# A nanobody against a Treponema ArsR/SmtB family transcription factor

An aspartate in a loop is the landmark of this site on an ArsR/SmtB family transcription factor from Treponema. It offers a binder both a charged side chain and a stretch of backbone for hydrogen bonding, with a small, mostly nonpolar helical surface nearby.

Target sequence, possibly one domain of the protein: MSLENAATLIVHPGKELEKLNALASAPRIAILSLLKNKDLNINEIASRLDLPRSSAATNVAILEEAGLVHVEYKRAKKGLQKRCSLAFEKILIEF

Starting nanobody (VHH): QVQLVESGGGLVQAGDSLRLSCAASGRIPGLTAVGWFRQAPGKERERVASINILRETTDYADSVKGRFTISRDNAKRTLYLQMNTLKPEDTAVYYCAARAFFNQTYWGQGTQVTVSS

The two are predicted to dock like this:
């Protein structure tokens, strides 16, 4: 079963400390929770958590750099829309 | 300090409707849940309706299910409670509440709702 394996992200602490650092944040955990089974743009994330837009954008960038969030630009009626989604369903930490 | 301010309470007859509003005076960064609670004389405060922002679920006390509707306007930082088909048993002080990161909880001062026969 090939494609379901992409749903579990395996993290090796000694090699991928950036992923662990990205998870160690209340706002980033909340953003990941919001993105469960959906995508949202930065404005939607900020509005739901009552965060400044800049704070939501910074935290999404950290999550994207760590490989925890996918960011895609999709064409919509009002131009390009930045859509954020999870890059995983589960995270497994292997020491 | 951010304050939650309720409005819309009052004296009404059984069967009437009321809409409560709760406005936040400013940003509550990291908002995770919002809700309405009520306390009748001699009783403990009980949850009436709530929105779990992270899970995107709503919950209602059985006694108000089908009659009350909670809603949230994120842009206005305002929480609403539409109360239809009011009964004398709904008489209470109604409080709005918000929860943020690290279990920070904010409460309003309350608004009286009185439902007469």
């Amino acid at each position: 079963m090939s494609l379901e394996n992409a749903a579990t992200l395996i993290v090796h602490p000694g090699k991928e400390l950036e992923k662990l650092n990205a998870l160690a944040s209340a706002p980033r955990i909340a953003i990941l929770s919001l993105l469960k089974n959906k995508d949202l743009n930065i404005n939607e994330i900020a509005s739901r958590l009552d965060l400044p837009r800049s704070s939501a954008a910074t935290n999404v960038a950290i999550l994207e750099e760590a490989g925890l969030v996918h960011v895609e630009y999709k064409r919509a009626k009002k131009g390009l829309q930045k859509r954020c989604s999870l890059a995983f369903e589960k995270i497994l930490i292997e020491f | 300090q951010v304050q939650l301010v309720e409005s819309g309470g009052g004296l009404v007859q059984a069967g009437d409707s009321l809409r409560l509003s709760c406005a936040a005076s400013g940003r509550i960064p990291g908002l995770t849940a919002v809700g309405w609670f009520r306390q009748a004389p001699g009783k403990e405060r009980e949850r009436v309706a709530s929105i779990n922002i992270l899970r995107e679920t709503t919950d209602y006390a059985d006694s108000v299910k089908g009659r009350f509707t909670i809603s949230r306007d994120n842009a206005k930082r305002t929480l609403y409670l539409q109360m239809n088909t009011l009964k004398p048993e709904d008489t209470a002080v109604y409080y709005c509440a918000a929860r943020a990161f690290f279990n920070q909880t904010y409460w309003g001062q309350g608004t009286q709702v009185t439902v007469s026969s």

All structures and effects on binding described here are computed, and none has been measured in an assay. Numbering is sequential along each chain rather than by an antibody scheme.

At the start, the nanobody's CDR1 lies along target residues Leu49 to Pro52, and its Arg27 and framework Arg77 form salt bridges with that aspartate, Asp50. CDR2 reaches target Ala30, Lys38 and Arg48, while CDR3 covers the helical patch of Ala26, Pro27 and Ala30. Each design is built on, and compared with, the best so far, called the working design.

## CDR1 and the Asp50 loop

The first design, Leu31Tyr in CDR1, ranks lower than the starting nanobody. Binder Leu31 makes a backbone-to-backbone hydrogen bond with target Leu49 and rests against Asp50. With tyrosine, the complex has no reliably predicted arrangement, so the new contacts are unknown. The larger ring may be hard to accommodate in the loop as it stands.

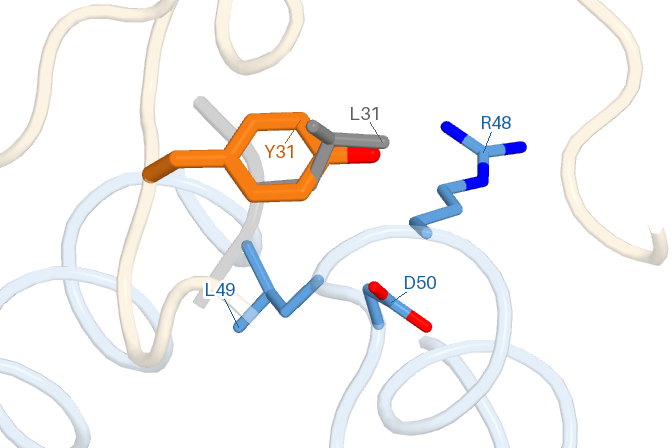
Leu31Tyr near target Arg48, Leu49 and Asp50, with the old side chain in gray, the new one in orange and target residues in blue. Throughout, dashed lines are the polar contacts of just the one model drawn; a bond that most other predictions lack is treated as absent in the text.

Pairing Leu31Tyr with Gln104Arg in CDR3 also ranks lower. Binder Gln104 has no lasting contact with the target, and this variant again lacks a dependable pose. The added positive charge does not make up for the tyrosine.

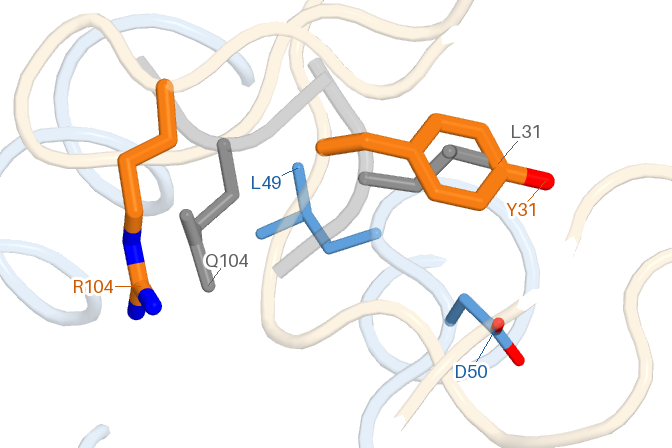
Leu31Tyr and Gln104Arg, shown with target Leu49 and Asp50.

Leu31Tyr with the CDR3 edit Phe101Ile ranks lower as well. Binder Phe101 covers target Ala26, Pro27 and Ala30, and isoleucine offers a smaller nonpolar surface for that job. The binding position is uncertain, but since Tyr31 alone has the same effect, the result says little about isoleucine.

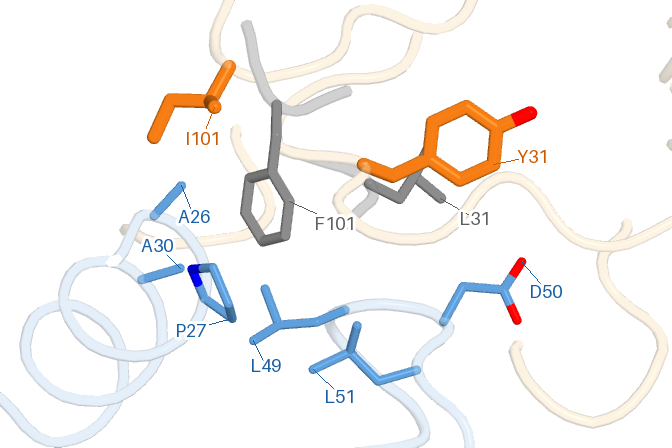
Phe101Ile and Leu31Tyr laid onto the earlier pose, with target Ala26, Pro27, Ala30 and Leu49 to Leu51.

Combining Ile28Lys and Leu31Tyr, both in CDR1, gives a design that ranks far higher. Binder Ile28 contributes a backbone hydrogen bond to target Asp50, whereas Lys28 lies across Asp50, Leu51 and Pro52. Tyr31 retains the contacts of the leucine. Elsewhere in the loop, Gly30 gains a backbone-to-backbone hydrogen bond with Asp50, and Arg27 gives up its contacts with Asp50 and its hydrogen bond to the Leu51 backbone.

Because Tyr31 alone ranks lower, the lysine makes the difference in this background, probably by letting CDR1 settle differently against the target. Whether it needs the tyrosine is untested. Both edits enter the working design.

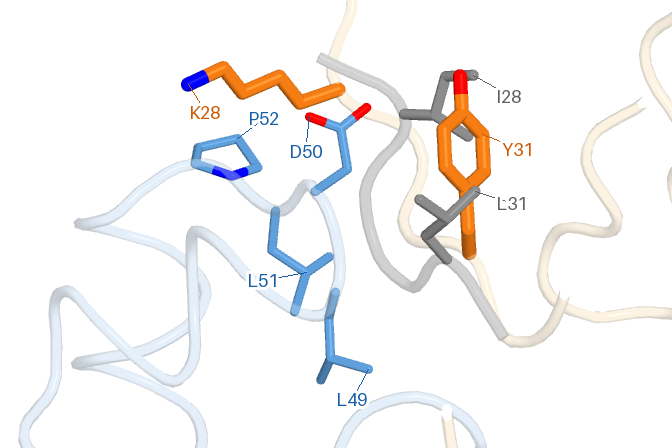
Ile28Lys and Leu31Tyr beside target Leu49 to Pro52, with the old binder laid onto the new pose.

Lys28Met leaves the ranking about level. Methionine covers target Asp50, Leu51 and Pro52 just as lysine does. This suggests that the long, flexible chain matters more than its positive charge. Lys28 stays.

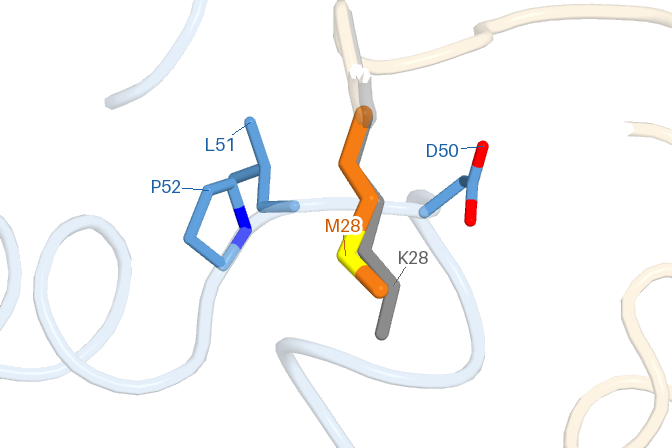
Lys28Met against target Asp50, Leu51 and Pro52.

## The charged edge, the loop and the helical patch

The design with Glu56Asp in CDR2 and Gln104Arg in CDR3 ranks higher. Binder Glu56 forms salt bridges with target Lys38 and Arg48, which the shorter aspartate only grazes. Arg104, like the glutamine before it, makes no persistent contact. The contacts do not explain the gain, and neither edit can be credited separately, though those salt bridges are evidently dispensable here. Both edits are carried forward.

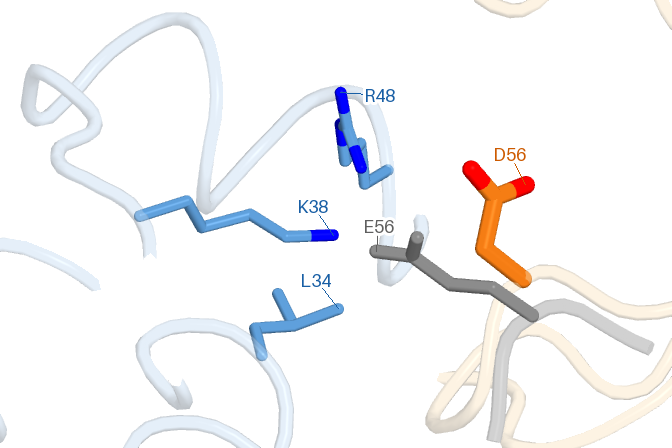
Glu56Asp near target Leu34, Lys38 and Arg48.

Lys28Pro together with Tyr31Trp ranks far lower. Binder Pro28 still meets target Asp50, Leu51 and Pro52, and Trp31 keeps the tyrosine's contacts while adding a hydrogen bond to Asp50. Binder Ile53, Arg77 and Phe101 gain contacts too, so a busier interface need not be a better one. Proline's rigidity or tryptophan's bulk could strain CDR1, but the two cannot be separated.

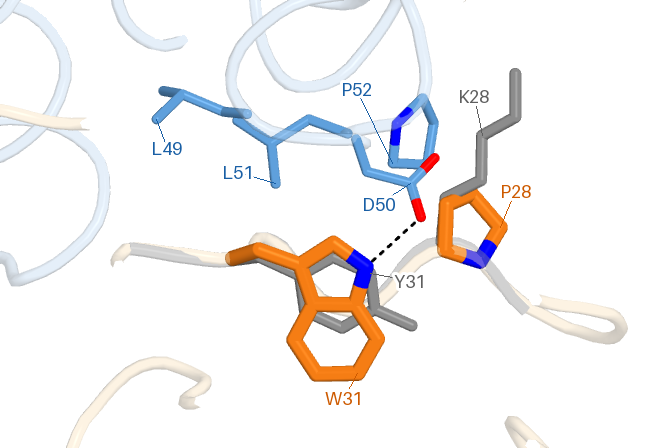
Lys28Pro and Tyr31Trp alongside target Leu49 to Pro52.

With Leu54Phe in CDR2 and Phe101Tyr in CDR3, the design ranks much lower. Binder Leu54 sits against target Ala30 and Ser33, and Phe101 against the adjoining helical patch. The variant cannot be placed on the target with confidence. A bulkier residue at 54 might crowd the helix, or a hydroxyl at 101 might be unwelcome on a nonpolar surface.

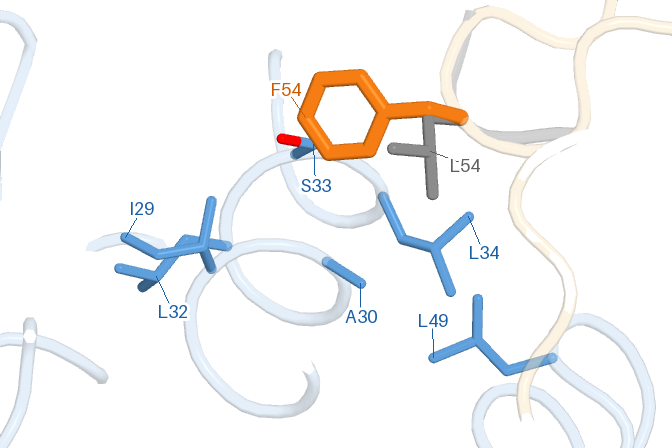
Leu54Phe laid onto the earlier pose, near target Ile29, Ala30, Leu32, Ser33, Leu34 and Leu49.

Phe101Val ranks about the same as the working design. Valine holds on to target Ala26 and Pro27 but no longer reaches Ala30. Meanwhile, binder Phe102 picks up Pro27 and Arg77 settles against Asp50, which may compensate. An aromatic ring thus seems optional at 101, although the working design keeps it.

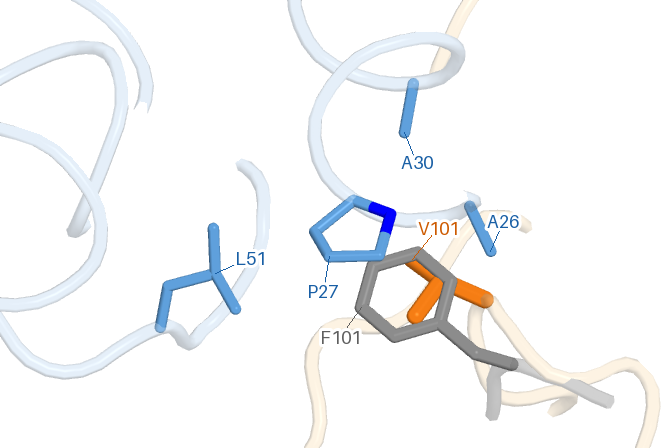
Phe101Val with target Ala26, Pro27, Ala30 and Leu51.

Phe101Ser ranks far lower. The phenylalanine's cover of target Ala26, Pro27 and Ala30 gives way to a complex with no trustworthy pose. Since valine is tolerated, the likely problem is that serine is too small and polar to shield these nonpolar side chains from water.

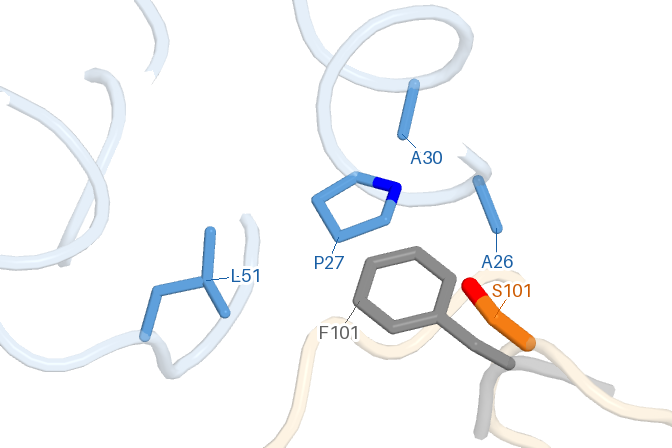
Phe101Ser laid onto the earlier pose, with target Ala26, Pro27, Ala30 and Leu51.

## The target loop and its neighbouring helix

The CDR1 edit Pro29Ile ranks higher. Binder Pro29 only brushes target Asp50 and Leu51, while Ile29 forms a backbone-to-backbone hydrogen bond with Asp50. Proline has no amide hydrogen to donate and restricts the chain's shape, so the gain plausibly comes from freeing the backbone rather than from the isoleucine side chain. Ile29 joins the working design.

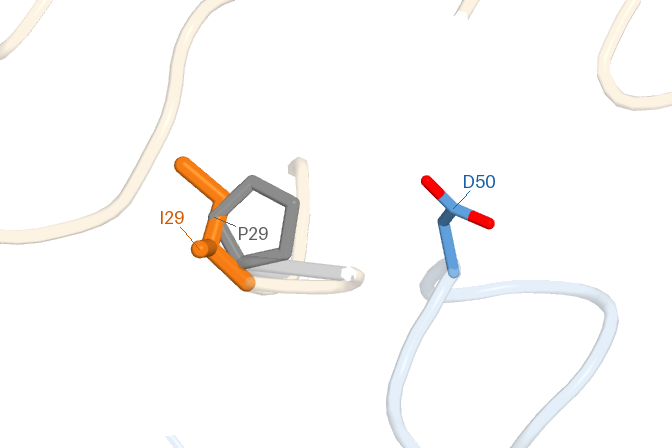
Pro29Ile next to target Asp50.

Lys28Leu ranks much lower. Leucine touches the same target residues as lysine, Asp50, Leu51 and Pro52, so the contacts do not account for the drop. Lost charge is an incomplete explanation, since neutral methionine is tolerated in an earlier background. A shorter, branched side chain may fit this surface less well.

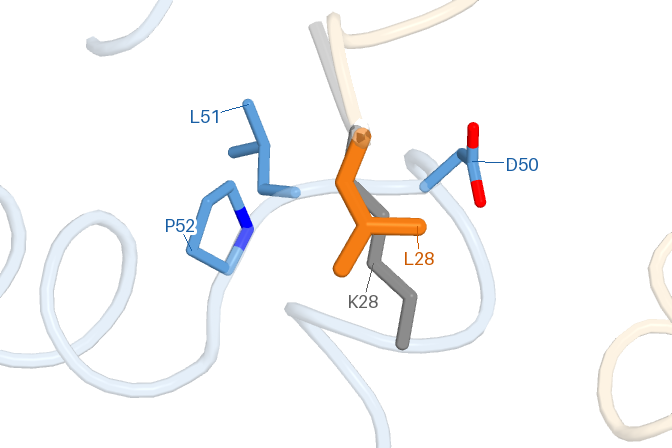
Lys28Leu against target Asp50, Leu51 and Pro52.

Leu54Tyr also ranks far lower. Tyrosine meets target Ala30 and Ser33, as leucine does, so its larger ring brings no new partners. It may be too bulky for this spot on the helix, which would also fit the result for the design containing Phe54.

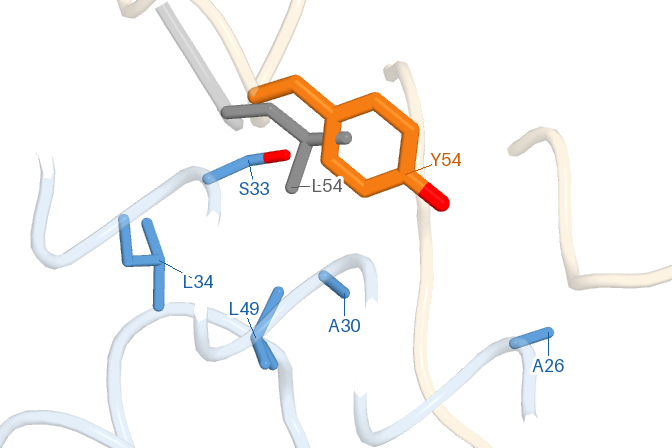
Leu54Tyr among target Ala26, Ala30, Ser33, Leu34 and Leu49.

The pair Lys28His and Ile53Gln, in CDR1 and CDR2, ranks much lower. Binder His28 preserves the contacts with target Asp50, Leu51 and Pro52. Ile53 only skims target Leu34, Arg48 and Leu49, whereas Gln53 hydrogen bonds with Arg48, including its backbone. Binder Asp56 gains a salt bridge to Arg48 and Phe101 reaches Leu51, but framework Arg72 loses its hydrogen bond to the Arg48 backbone. Glutamine may displace that arginine, or histidine may fit poorly at 28; neither edit is tested alone.

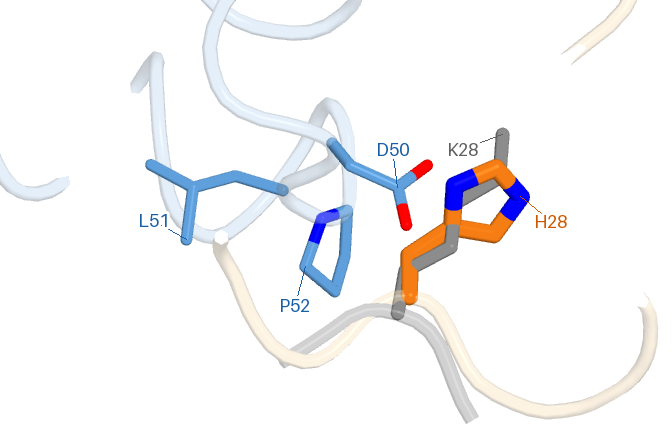
Lys28His against target Asp50, Leu51 and Pro52.

Lys28Arg with Leu54Gly ranks lower. Binder Arg28 keeps the lysine's packing and adds a salt bridge to target Asp50. Gly54, lacking a side chain, loses target Ala30 and scarcely reaches Ser33 and Leu34. The lost helix packing could outweigh the new charge pair, although the effect of arginine alone is unknown.

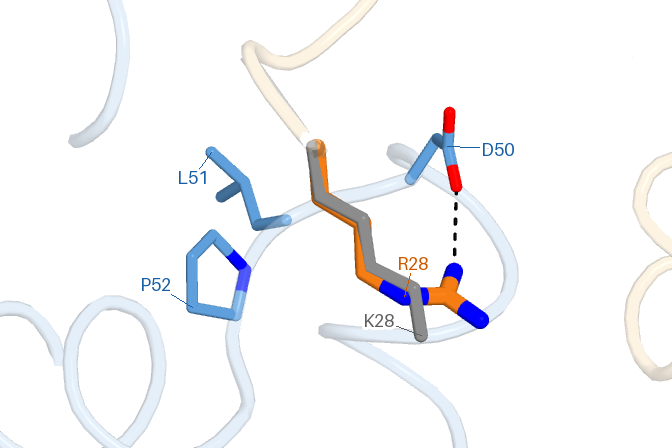
Lys28Arg against target Asp50, Leu51 and Pro52.

Gly30Ala in CDR1 with Phe101Met in CDR3 ranks far lower. The binder's new alanine keeps the backbone hydrogen bond to target Asp50 and adds contact with Leu51. Met101 covers the same helical residues as phenylalanine. The contacts leave the loss unexplained; the loop may need glycine's backbone freedom, or flexible methionine may pack less firmly.

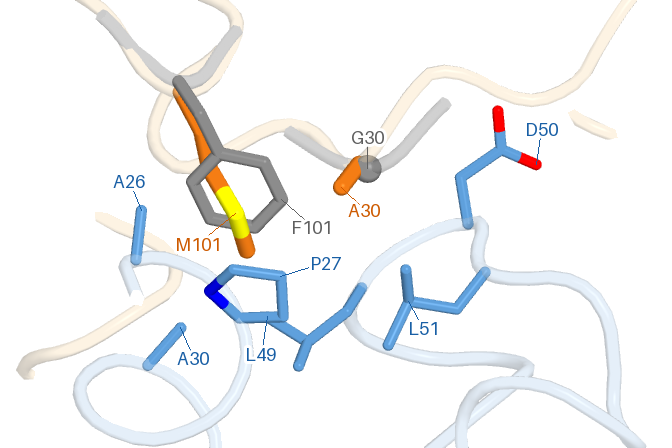
Gly30Ala and Phe101Met with target Ala26, Pro27, Ala30 and Leu49 to Leu51.

## The complete interface

The best design overall carries Ile28Lys, Pro29Ile, Leu31Tyr, Glu56Asp and Gln104Arg. It ranks far higher than the start, and its interface is predicted with confidence.

Final nanobody: QVQLVESGGGLVQAGDSLRLSCAASGRKIGYTAVGWFRQAPGKERERVASINILRDTTDYADSVKGRFTISRDNAKRTLYLQMNTLKPEDTAVYYCAARAFFNRTYWGQGTQVTVSS

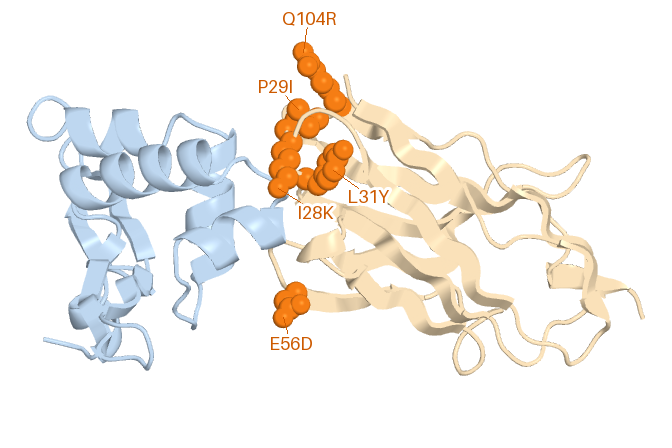
The final complex, with the target in pale blue, the binder in pale orange and side chains that differ from the start as orange spheres.

The predictions favor a binder whose CDR1 backbone pairs with the target loop, with positions 29 and 30 bonding to Asp50 and position 31 to Leu49. That means a residue other than proline at 29, with glycine the safest choice at 30. Position 28 is best served by a long, unbranched side chain, lysine or methionine, lying across Asp50, Leu51 and Pro52. Tyr31 is supported only in that company. The framework adds Arg77 paired with target Asp50, Arg72 bonded to the Arg48 backbone and Asn74 against Ser47, though none of these is varied.

On the helical surface, the predictions favor a medium-sized aliphatic residue, leucine, at binder position 54, and a nonpolar one such as phenylalanine or valine at 101, beside Phe102. They argue against leucine at 28, tyrosine at 54 and serine at 101. Extra salt bridges and hydrogen bonds are not by themselves a sign of stronger predicted binding, and this target appears to reward backbone pairing and well-fitted side chains more.